Engineer: The target is a bacterial DUF3368 domain-containing protein, possibly just one domain of it.

Target sequence: MIVFSNTTPFIALSSIGKLELLPALFDEIYVVDAVVAECAEGGRIIVPDLTRLSWIRVISSEVSEPHPLLLSLGHGEKHTINMAFKMKANYVVLDEKIGRNVAEYLGLVVTGTLGVLLKARQQKLIDSFTACALAMQAQGIRYNMNLLKKLAWHVGETL

Starting binder: QEEDEEEDELVEALFSALPEPADVPEIEAIMERYRAARQAGDPEYRELRRELLRLLAELAERERQ

Predicted complex (target, then binder):
Amino acid sequence: MIVFSNTTPFIALSSIGKLELLPALFDEIYVVDAVVAECAEGGRIIVPDLTRLSWIRVISSEVSEPHPLLLSLGHGEKHTINMAFKMKANYVVLDEKIGRNVAEYLGLVVTGTLGVLLKARQQKLIDSFTACALAMQAQGIRYNMNLLKKLAWHVGETL
Amino acid sequence: QEEDEEEDELVEALFSALPEPADVPEIEAIMERYRAARQAGDPEYRELRRELLRLLAELAERERQ
Repeated sequence: MIVFSNTTPFIALSSIGKLELLPALFDEIYVVDAVVAECAEGGRIIVPDLTRLSWIRVISSEVSEPHPLLLSLGHGEKHTINMAFKMKANYVVLDEKIGRNVAEYLGLVVTGTLGVLLKARQQKLIDSFTACALAMQAQGIRYNMNLLKKLAWHVGETL
Repeated sequence: QEEDEEEDELVEALFSALPEPADVPEIEAIMERYRAARQAGDPEYRELRRELLRLLAELAERERQ
């Protein structure tokens, strides 16, 4: 199984100390070198050095002609979707709306950080979807409240 | 438009969290049609999405019982 992730899911999961959900769900995560660099730049939320994690596979964003639809996307996003498309990835973990729409248009299956939390809850790796989502928001991660409420309802939680 | 994007994200998140898609082949088949219609810009995807959300809600209700 080939699963790629963009920068934002790493930031969101790191913000609550749950980065290890990714290998627990997917075994390995493929990451383009551009995303590794973005995570290393730092910011308010610290992402661990991805190159030291045994479950990360770094992929060179080697020059191949990117699909024309990718040209308007941010640097890490563009290379993540391009390499996921070329490698026929099973999933792309991606939160940005424009990037998600483009990836889905190219036929990629996209899940976001909230989807990761739902999978983790289903596998009993976390006790509460809502608790994790609210903890991320307390760290400055923004989610659509209507979406959060609907997802919580489906898993029998209240927001 | 914003409601469309929200519901698309909702259905994808709920489907991705299913424990075993092979155990719900009807949902899986409709999901494939929905993704193809959305990729093609075929407005039928909204009807397929509505059906998916209904089926996913029914499945969630059975799992709680």

Analyst: All the structures and binding outcomes here are computed predictions, and none comes from an experiment.

Engineer: In the binder's first helix, Glu9 rests against the target's Arg100 and Leu147 and forms a salt bridge with the arginine. Can the E9K variant out-bind the starting design?

Analyst: No, it is predicted to fall far short, and no reliable bound arrangement emerges. Lysine puts a positive charge beside Arg100, probably turning attraction into repulsion. The starting design remains the running best.

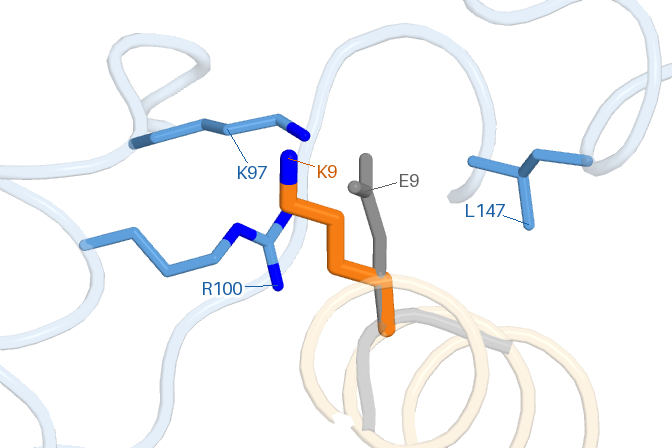
E9K, laid onto the earlier pose near the target's Lys97, Arg100 and Leu147, with the old side chain gray, the new one orange and target residues blue. The close-ups each come from a single predicted structure, whose polar contacts are dashed; some don't hold up in repeat predictions, and the text doesn't count them.

Engineer: Ala13, in the same helix, only grazes the target's Gly115, Leu118 and Leu151. Is A13I tolerated without loss of affinity?

Analyst: Yes, and predicted affinity even improves. Ile13 packs against the target's Leu114 and Leu151, apparently filling hydrophobic space that alanine leaves empty. Elsewhere, binder Glu12 and Ser16 settle against target Glu104 and Thr111, while contacts with target Asn144, Gln122 and Val109 drop away. A13I is carried forward as the running best.

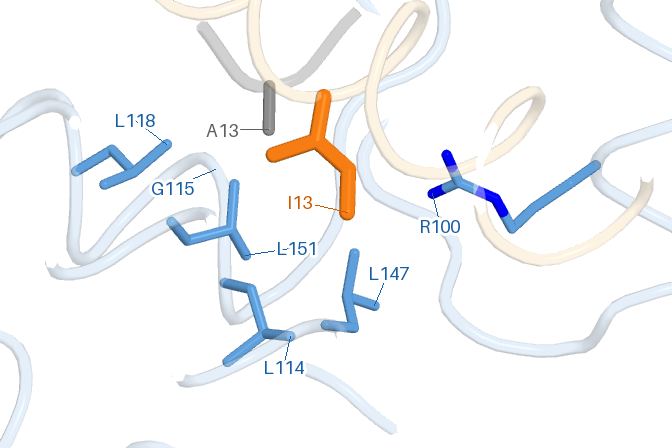
A13I among the target's Leu114, Gly115, Leu118, Leu147 and Leu151.

Engineer: Near the end of the binder's third helix, Arg64 hydrogen-bonds to the backbone of target Trp153 and lies against Gly156. Is the R64D variant an improvement over the running best?

Analyst: No, it's a predicted step backward. Asp64 merely brushes the target's Arg121 and Val155. Aspartate is short and cannot donate a hydrogen bond to a backbone carbonyl, which may explain the loss. New hydrogen bonds from binder Glu6 and Glu63 don't make up for it.

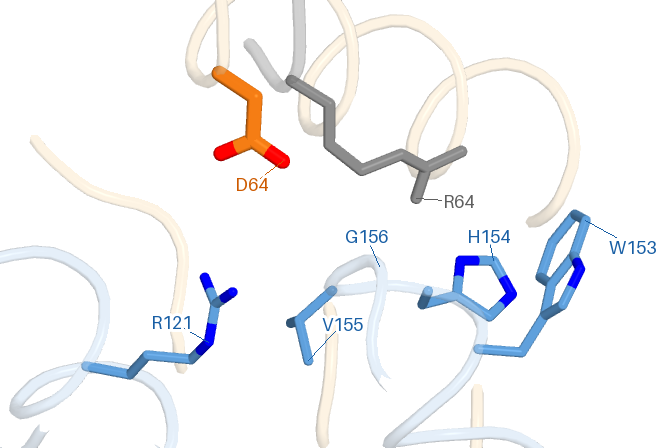
R64D with the target's Arg121, Trp153, Val155 and Gly156.

Engineer: Back in the first helix, Glu6 touches target Asn146 and forms a salt bridge with Lys150. Does the E6S variant bind less or more avidly than the running best?

Analyst: Less avidly, by prediction. Ser6 makes only glancing contact with the target's Asn144, Asn146 and Leu147, and likely lacks both the reach and the charge for Lys150. Binder Glu7 pairs with that lysine instead, but this isn't enough.

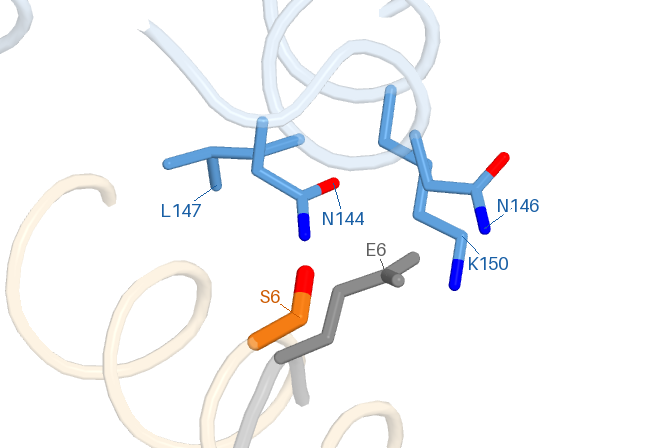
E6S near the target's Asn144, Asn146, Leu147 and Lys150.

Engineer: What happens to binding if we go with E6D, replacing that same partner of target Lys150 with a shorter acid?

Analyst: Predicted binding gets weaker. Asp6 hydrogen-bonds to target Asn144, but the salt bridge and the Asn146 contact are gone. Together with the serine result, this suggests that negative charge needs glutamate's length to be useful here. Glu6 stays.

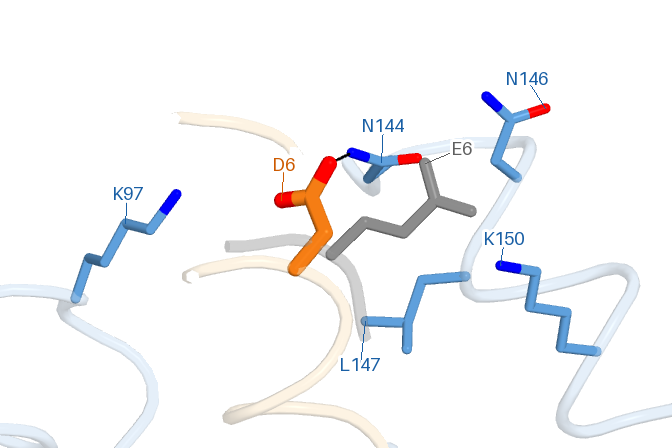
E6D near the target's Asn144, Asn146 and Lys150.

Engineer: Binder Glu12 lies against target Glu104, putting two negative charges close together. Tell me whether E12D leaves binding better or worse than the running best.

Analyst: Neither; predicted binding looks about equal. Asp12 still touches Glu104 and carries the same charge, so any repulsion presumably persists. Added contacts with the target's Lys97, Tyr91 and Trp153 bring no net benefit, and the mutation isn't kept.

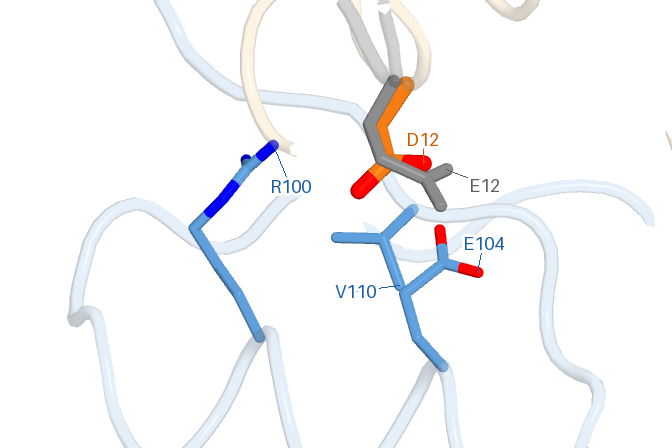
E12D beside the target's Arg100, Glu104 and Val110.

Engineer: Ala17, late in the binder's first helix, sits against target Leu118. Can the A17G variant out-bind the running best?

Analyst: No, it falls short in the predictions. Gly17 loses the Leu118 contact and hardly meets the target's Lys119 and Gln122. Alanine's methyl group probably supplies a small but useful hydrophobic contact, and glycine also tends to loosen a helix.

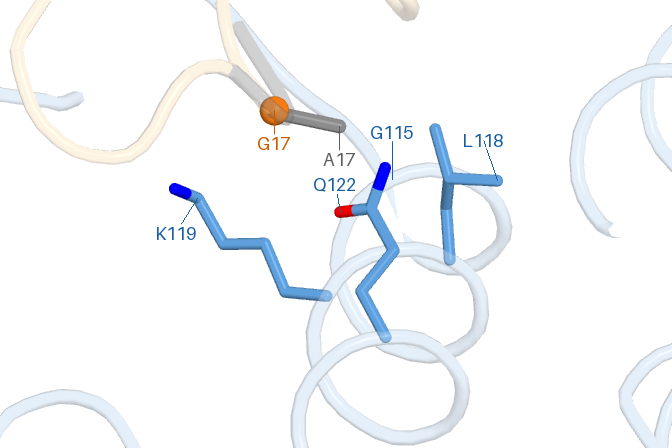
A17G facing the target's Leu118, Lys119 and Gln122.

Engineer: In the running best, binder Glu9 packs against target Leu147. Is E9M tolerated without loss of affinity?

Analyst: Yes, with predicted affinity unchanged. Met9 keeps the Leu147 contact, and binder Glu6 regains its hydrogen bond to target Asn144. A long neutral side chain seems to serve as well as the acid, so the earlier trouble with lysine likely comes more from adding positive charge than from removing negative charge. With no gain, Glu9 stays.

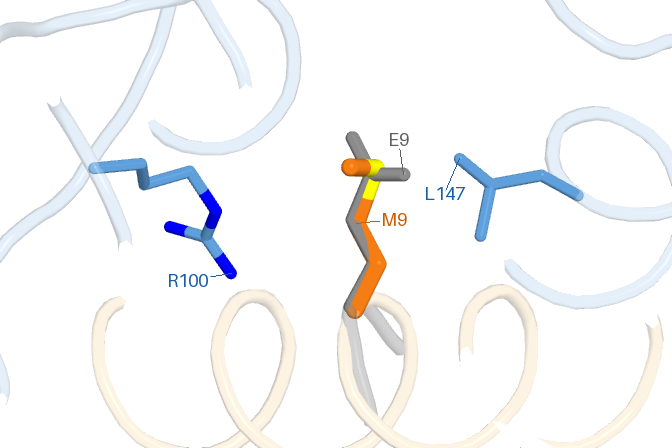
E9M beside the target's Arg100 and Leu147.

Engineer: Leu14, also in the binder's first helix, contacts the target's Leu151 and His154. Is the L14V variant an improvement over the running best?

Analyst: No, it's predicted to be on par. The shorter valine keeps His154 but loses Leu151, while binder Glu5 and Glu61 gain contacts with target Lys97 and Trp153. Perhaps the loss matters little because binder Ile13 already covers Leu151. Leu14 is retained.

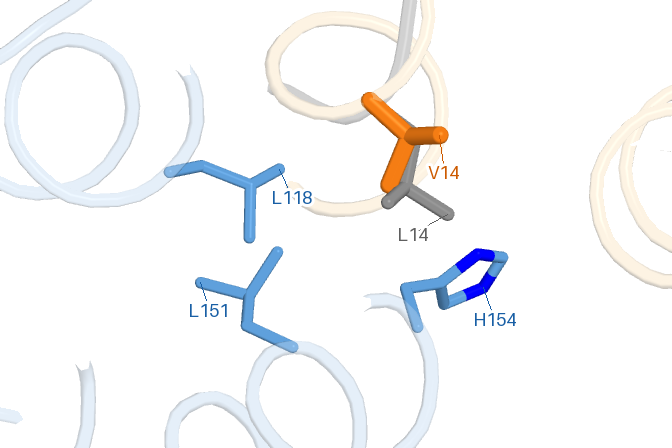
L14V with the target's Leu118, Leu151 and His154.

Engineer: Take binder Ala17 again, with its methyl group on target Leu118. Does the A17P variant bind less or more avidly than the running best?

Analyst: Far less avidly, according to the prediction, which yields no trustworthy complex. Proline lacks the backbone hydrogen that a helix needs for its hydrogen bonding, so it may distort this stretch of the binder. Both replacements suggest that the position favors a good helix former.

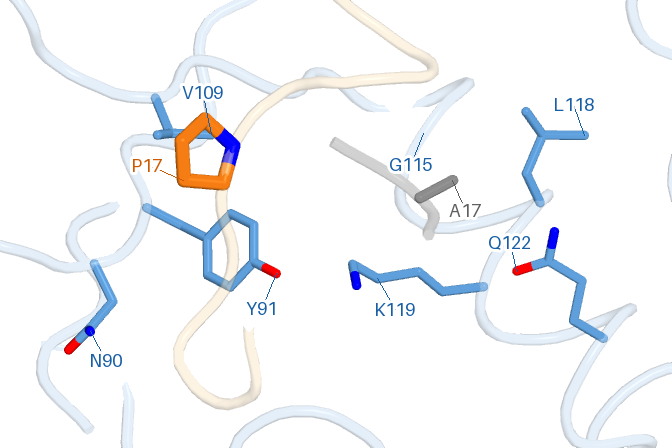
A17P, laid onto the earlier pose near the target's Gly115, Leu118, Lys119 and Gln122.

Engineer: Binder Ile13 nestles against the target's Leu114 and Leu151. What happens to binding if we go with I13L?

Analyst: It is expected to weaken. Leu13 keeps Leu151 but contacts target Leu147 in place of Leu114. The two side chains are the same size, so shape is the likely difference: isoleucine branches closer to the backbone and seems to fit this hollow better. Ile13 stays.

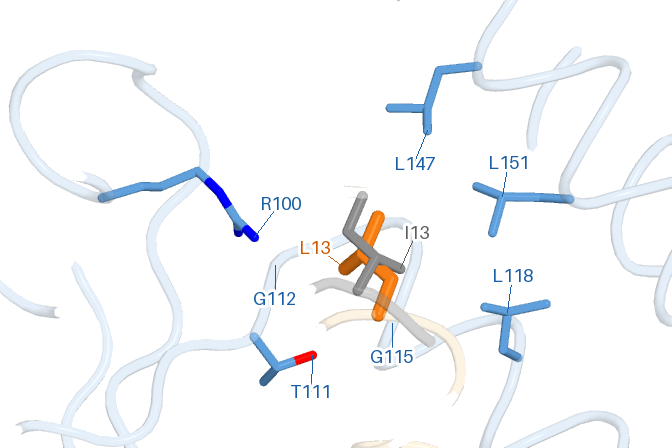
I13L among the target's Gly115, Leu118, Leu147 and Leu151.

Engineer: Pro19, in the loop after the binder's first helix, has no consistent target contact in the running best. Tell me whether P19R leaves binding better or worse.

Analyst: Worse, as modelled. Arg19 reaches target Val109, and a few contacts appear elsewhere, but binder Arg64 loses its hydrogen bond to the backbone of target Trp153. The contacts alone don't settle the cause. Proline's rigidity may help hold the loop and position the helices.

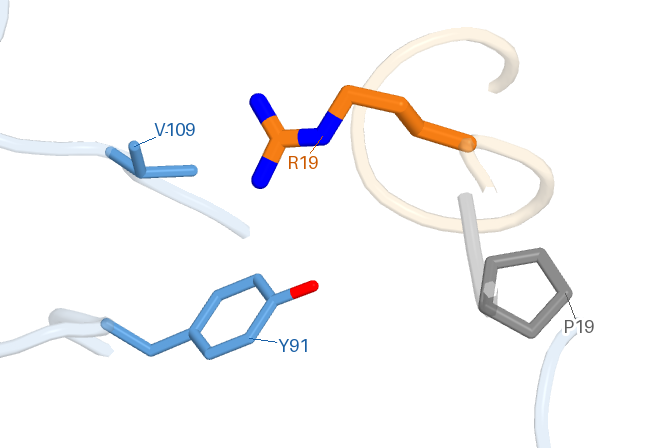
P19R near the target's Tyr91 and Val109, with the old binder laid onto the new pose.

Engineer: Ala57, in the binder's third helix, lies against target Trp153. Can the A57W variant out-bind the running best?

Analyst: No, its predicted binding falls far short. Trp57 touches both Trp153 and His154 of the target, while binder Arg64 slips off target Gly156. That hardly explains so large a drop, though a bulky ring in a space suited to alanine could disturb how the helix sits.

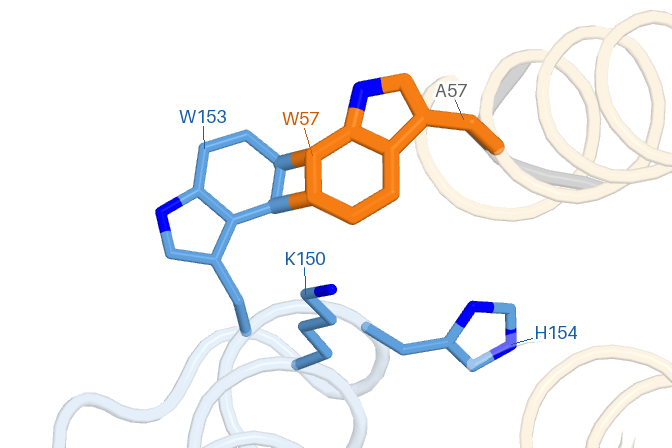
A57W with the target's Lys150, Trp153 and His154.

Engineer: In the binder's first helix, Ser16 touches and hydrogen-bonds to target Thr111, and its backbone bonds to Lys119. Is S16F tolerated without loss of affinity?

Analyst: Yes, and computed affinity even improves. Phe16 gives up the Thr111 hydrogen bond, keeps the backbone one, and packs against the target's Phe26, Tyr91, Thr111, Gly115 and Lys119. Binder Ile13 also gains contact with target Gly115 and Leu118. Burying the ring in this partly aromatic pocket probably outweighs the lost polar bond. S16F joins A13I in the running best.

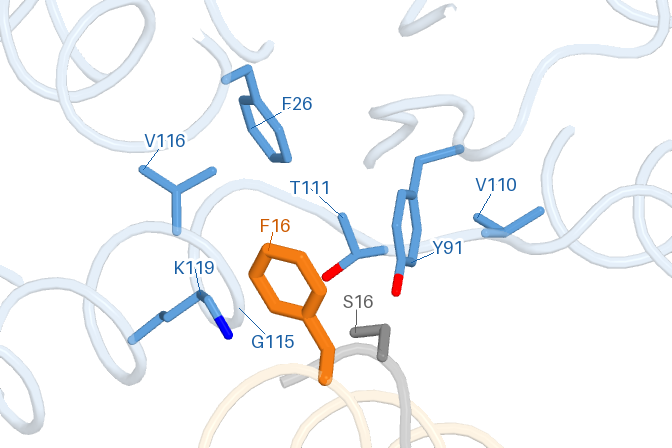
S16F among the target's Phe26, Tyr91, Thr111, Gly115 and Lys119.

Engineer: Leu56, in the binder's third helix, only skims target His154. Is the L56I variant an improvement over the running best?

Analyst: No, the predictions put it on par. Ile56 is just as marginal to the interface, which likely explains the tie. Binder Ala57 and Ala60 lose their contacts, and Leu18 trades packing on target Gln122 for a backbone hydrogen bond to Lys119. The mutation is set aside.

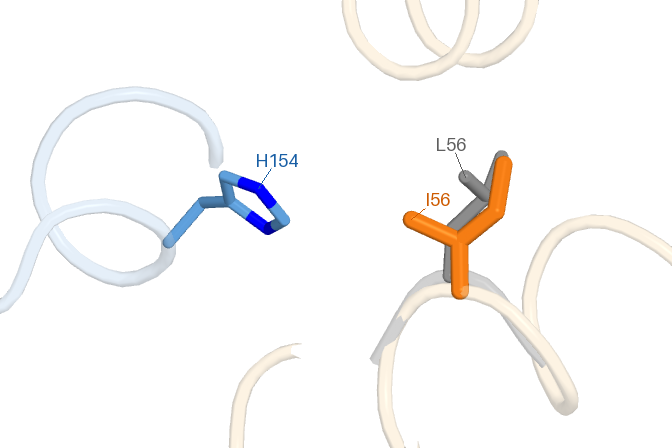
L56I near the target's His154.

Engineer: Gln39, in the binder's second helix, rests on target Tyr105 and hydrogen-bonds to its backbone. Does the Q39R variant bind less or more avidly than the running best?

Analyst: About equally avidly, by prediction. Arg39 loses that bond but lies against the target's Tyr105 and Gly107, and binder Arg38 gains a hydrogen bond to target Asn101. The gains and the loss may simply cancel. Gln39 stays.

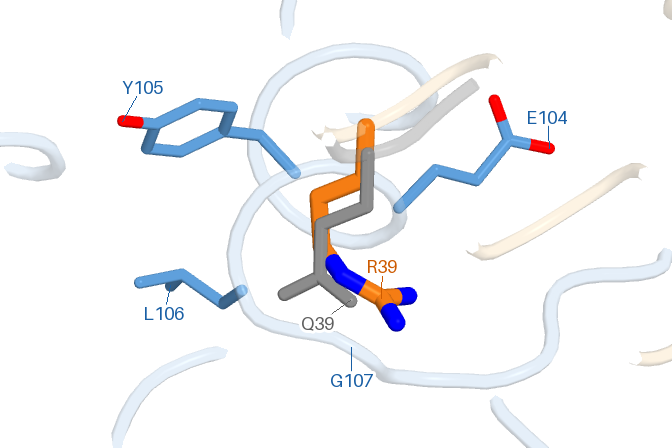
Q39R beside the target's Glu104, Tyr105, Leu106 and Gly107.

Engineer: Glu47, early in the binder's third helix, makes no lasting contact with the target. What happens to binding if we go with E47P?

Analyst: Nothing really; predicted binding is roughly unchanged. Pro47 is also clear of the target. Proline is often accommodated near the start of a helix, which may be why it is harmless here, unlike at binder position 17. It isn't carried forward.

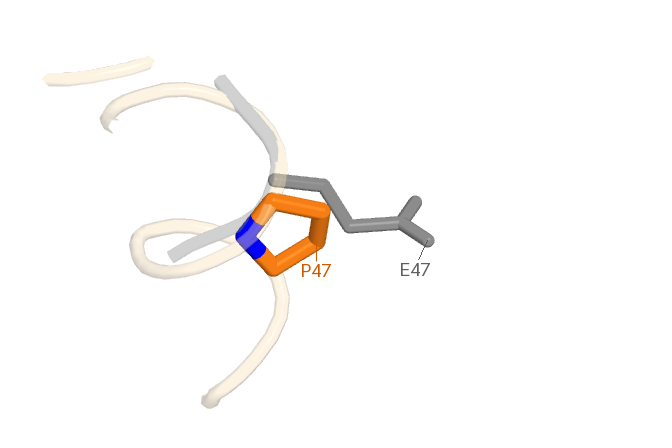
E47P, with no target residue close enough to be drawn.

Engineer: Further along that helix, Glu61 leans on target Trp153. Tell me whether E61M leaves binding better or worse than the running best.

Analyst: Neither; the modelled binding looks about equal. Met61 keeps the contact, although binder Arg64 stops packing against the same tryptophan. The ring probably needs only a stretch of side-chain carbons here, which either residue supplies. Glu61 stays.

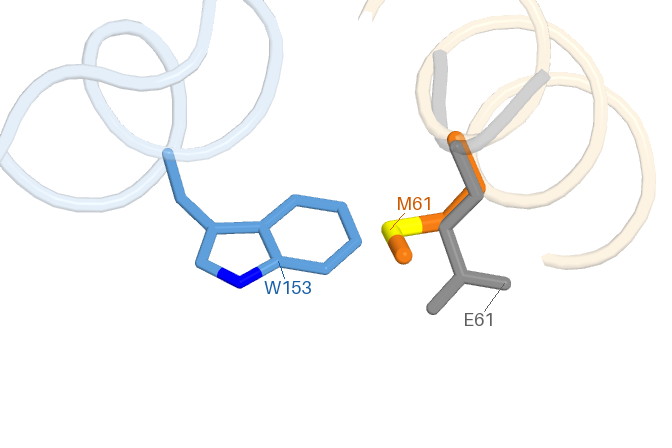
E61M against the target's Trp153.

Engineer: Which design comes out best overall?

Analyst: The A13I/S16F variant. It has a confidently modelled interface and is predicted to bind far better than the starting design.

Final binder: QEEDEEEDELVEILFFALPEPADVPEIEAIMERYRAARQAGDPEYRELRRELLRLLAELAERERQ

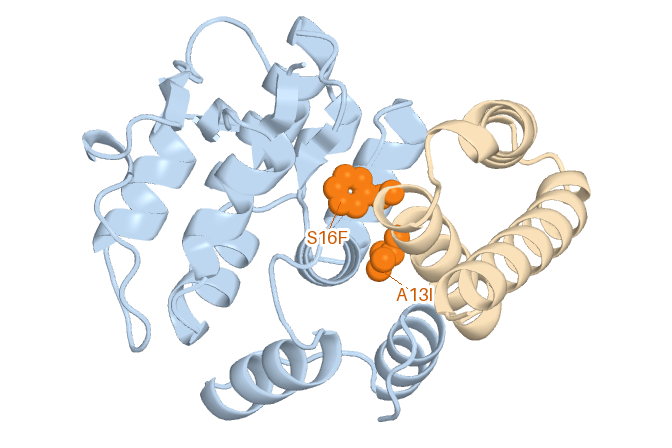
The whole final complex, with the target pale blue, the binder pale orange and the side chains that differ from the start as orange spheres.

Engineer: What does this target want from a binder?

Analyst: The predictions favor an intact first helix with a well-fitted hydrophobic face. That means isoleucine, rather than alanine or leucine, at binder position 13, against the target's Leu114, Leu118 and Leu151. It also means phenylalanine at 16, by target Phe26 and Tyr91, and alanine at 17, on target Leu118. Binder Leu10 and Leu14 extend this face, though valine also serves at 14.

Around that core, they favor glutamate at binder position 6, long enough to reach target Lys150, and glutamate or methionine at 9. Binder Glu5 and Arg38 also pair with target Lys97 and Glu104, although neither is varied here. At the target's Trp153, small Ala57 and the hydrogen-bonding Arg64 of the binder are preferred. Binder positions 12, 39, 47, 56 and 61 accept the substitutions tried, without gain.

The changes to avoid in the binder, on these predictions, are lysine at 9, shorter side chains at 6, glycine or especially proline at 17, arginine in place of Pro19, tryptophan at 57 and aspartate at 64.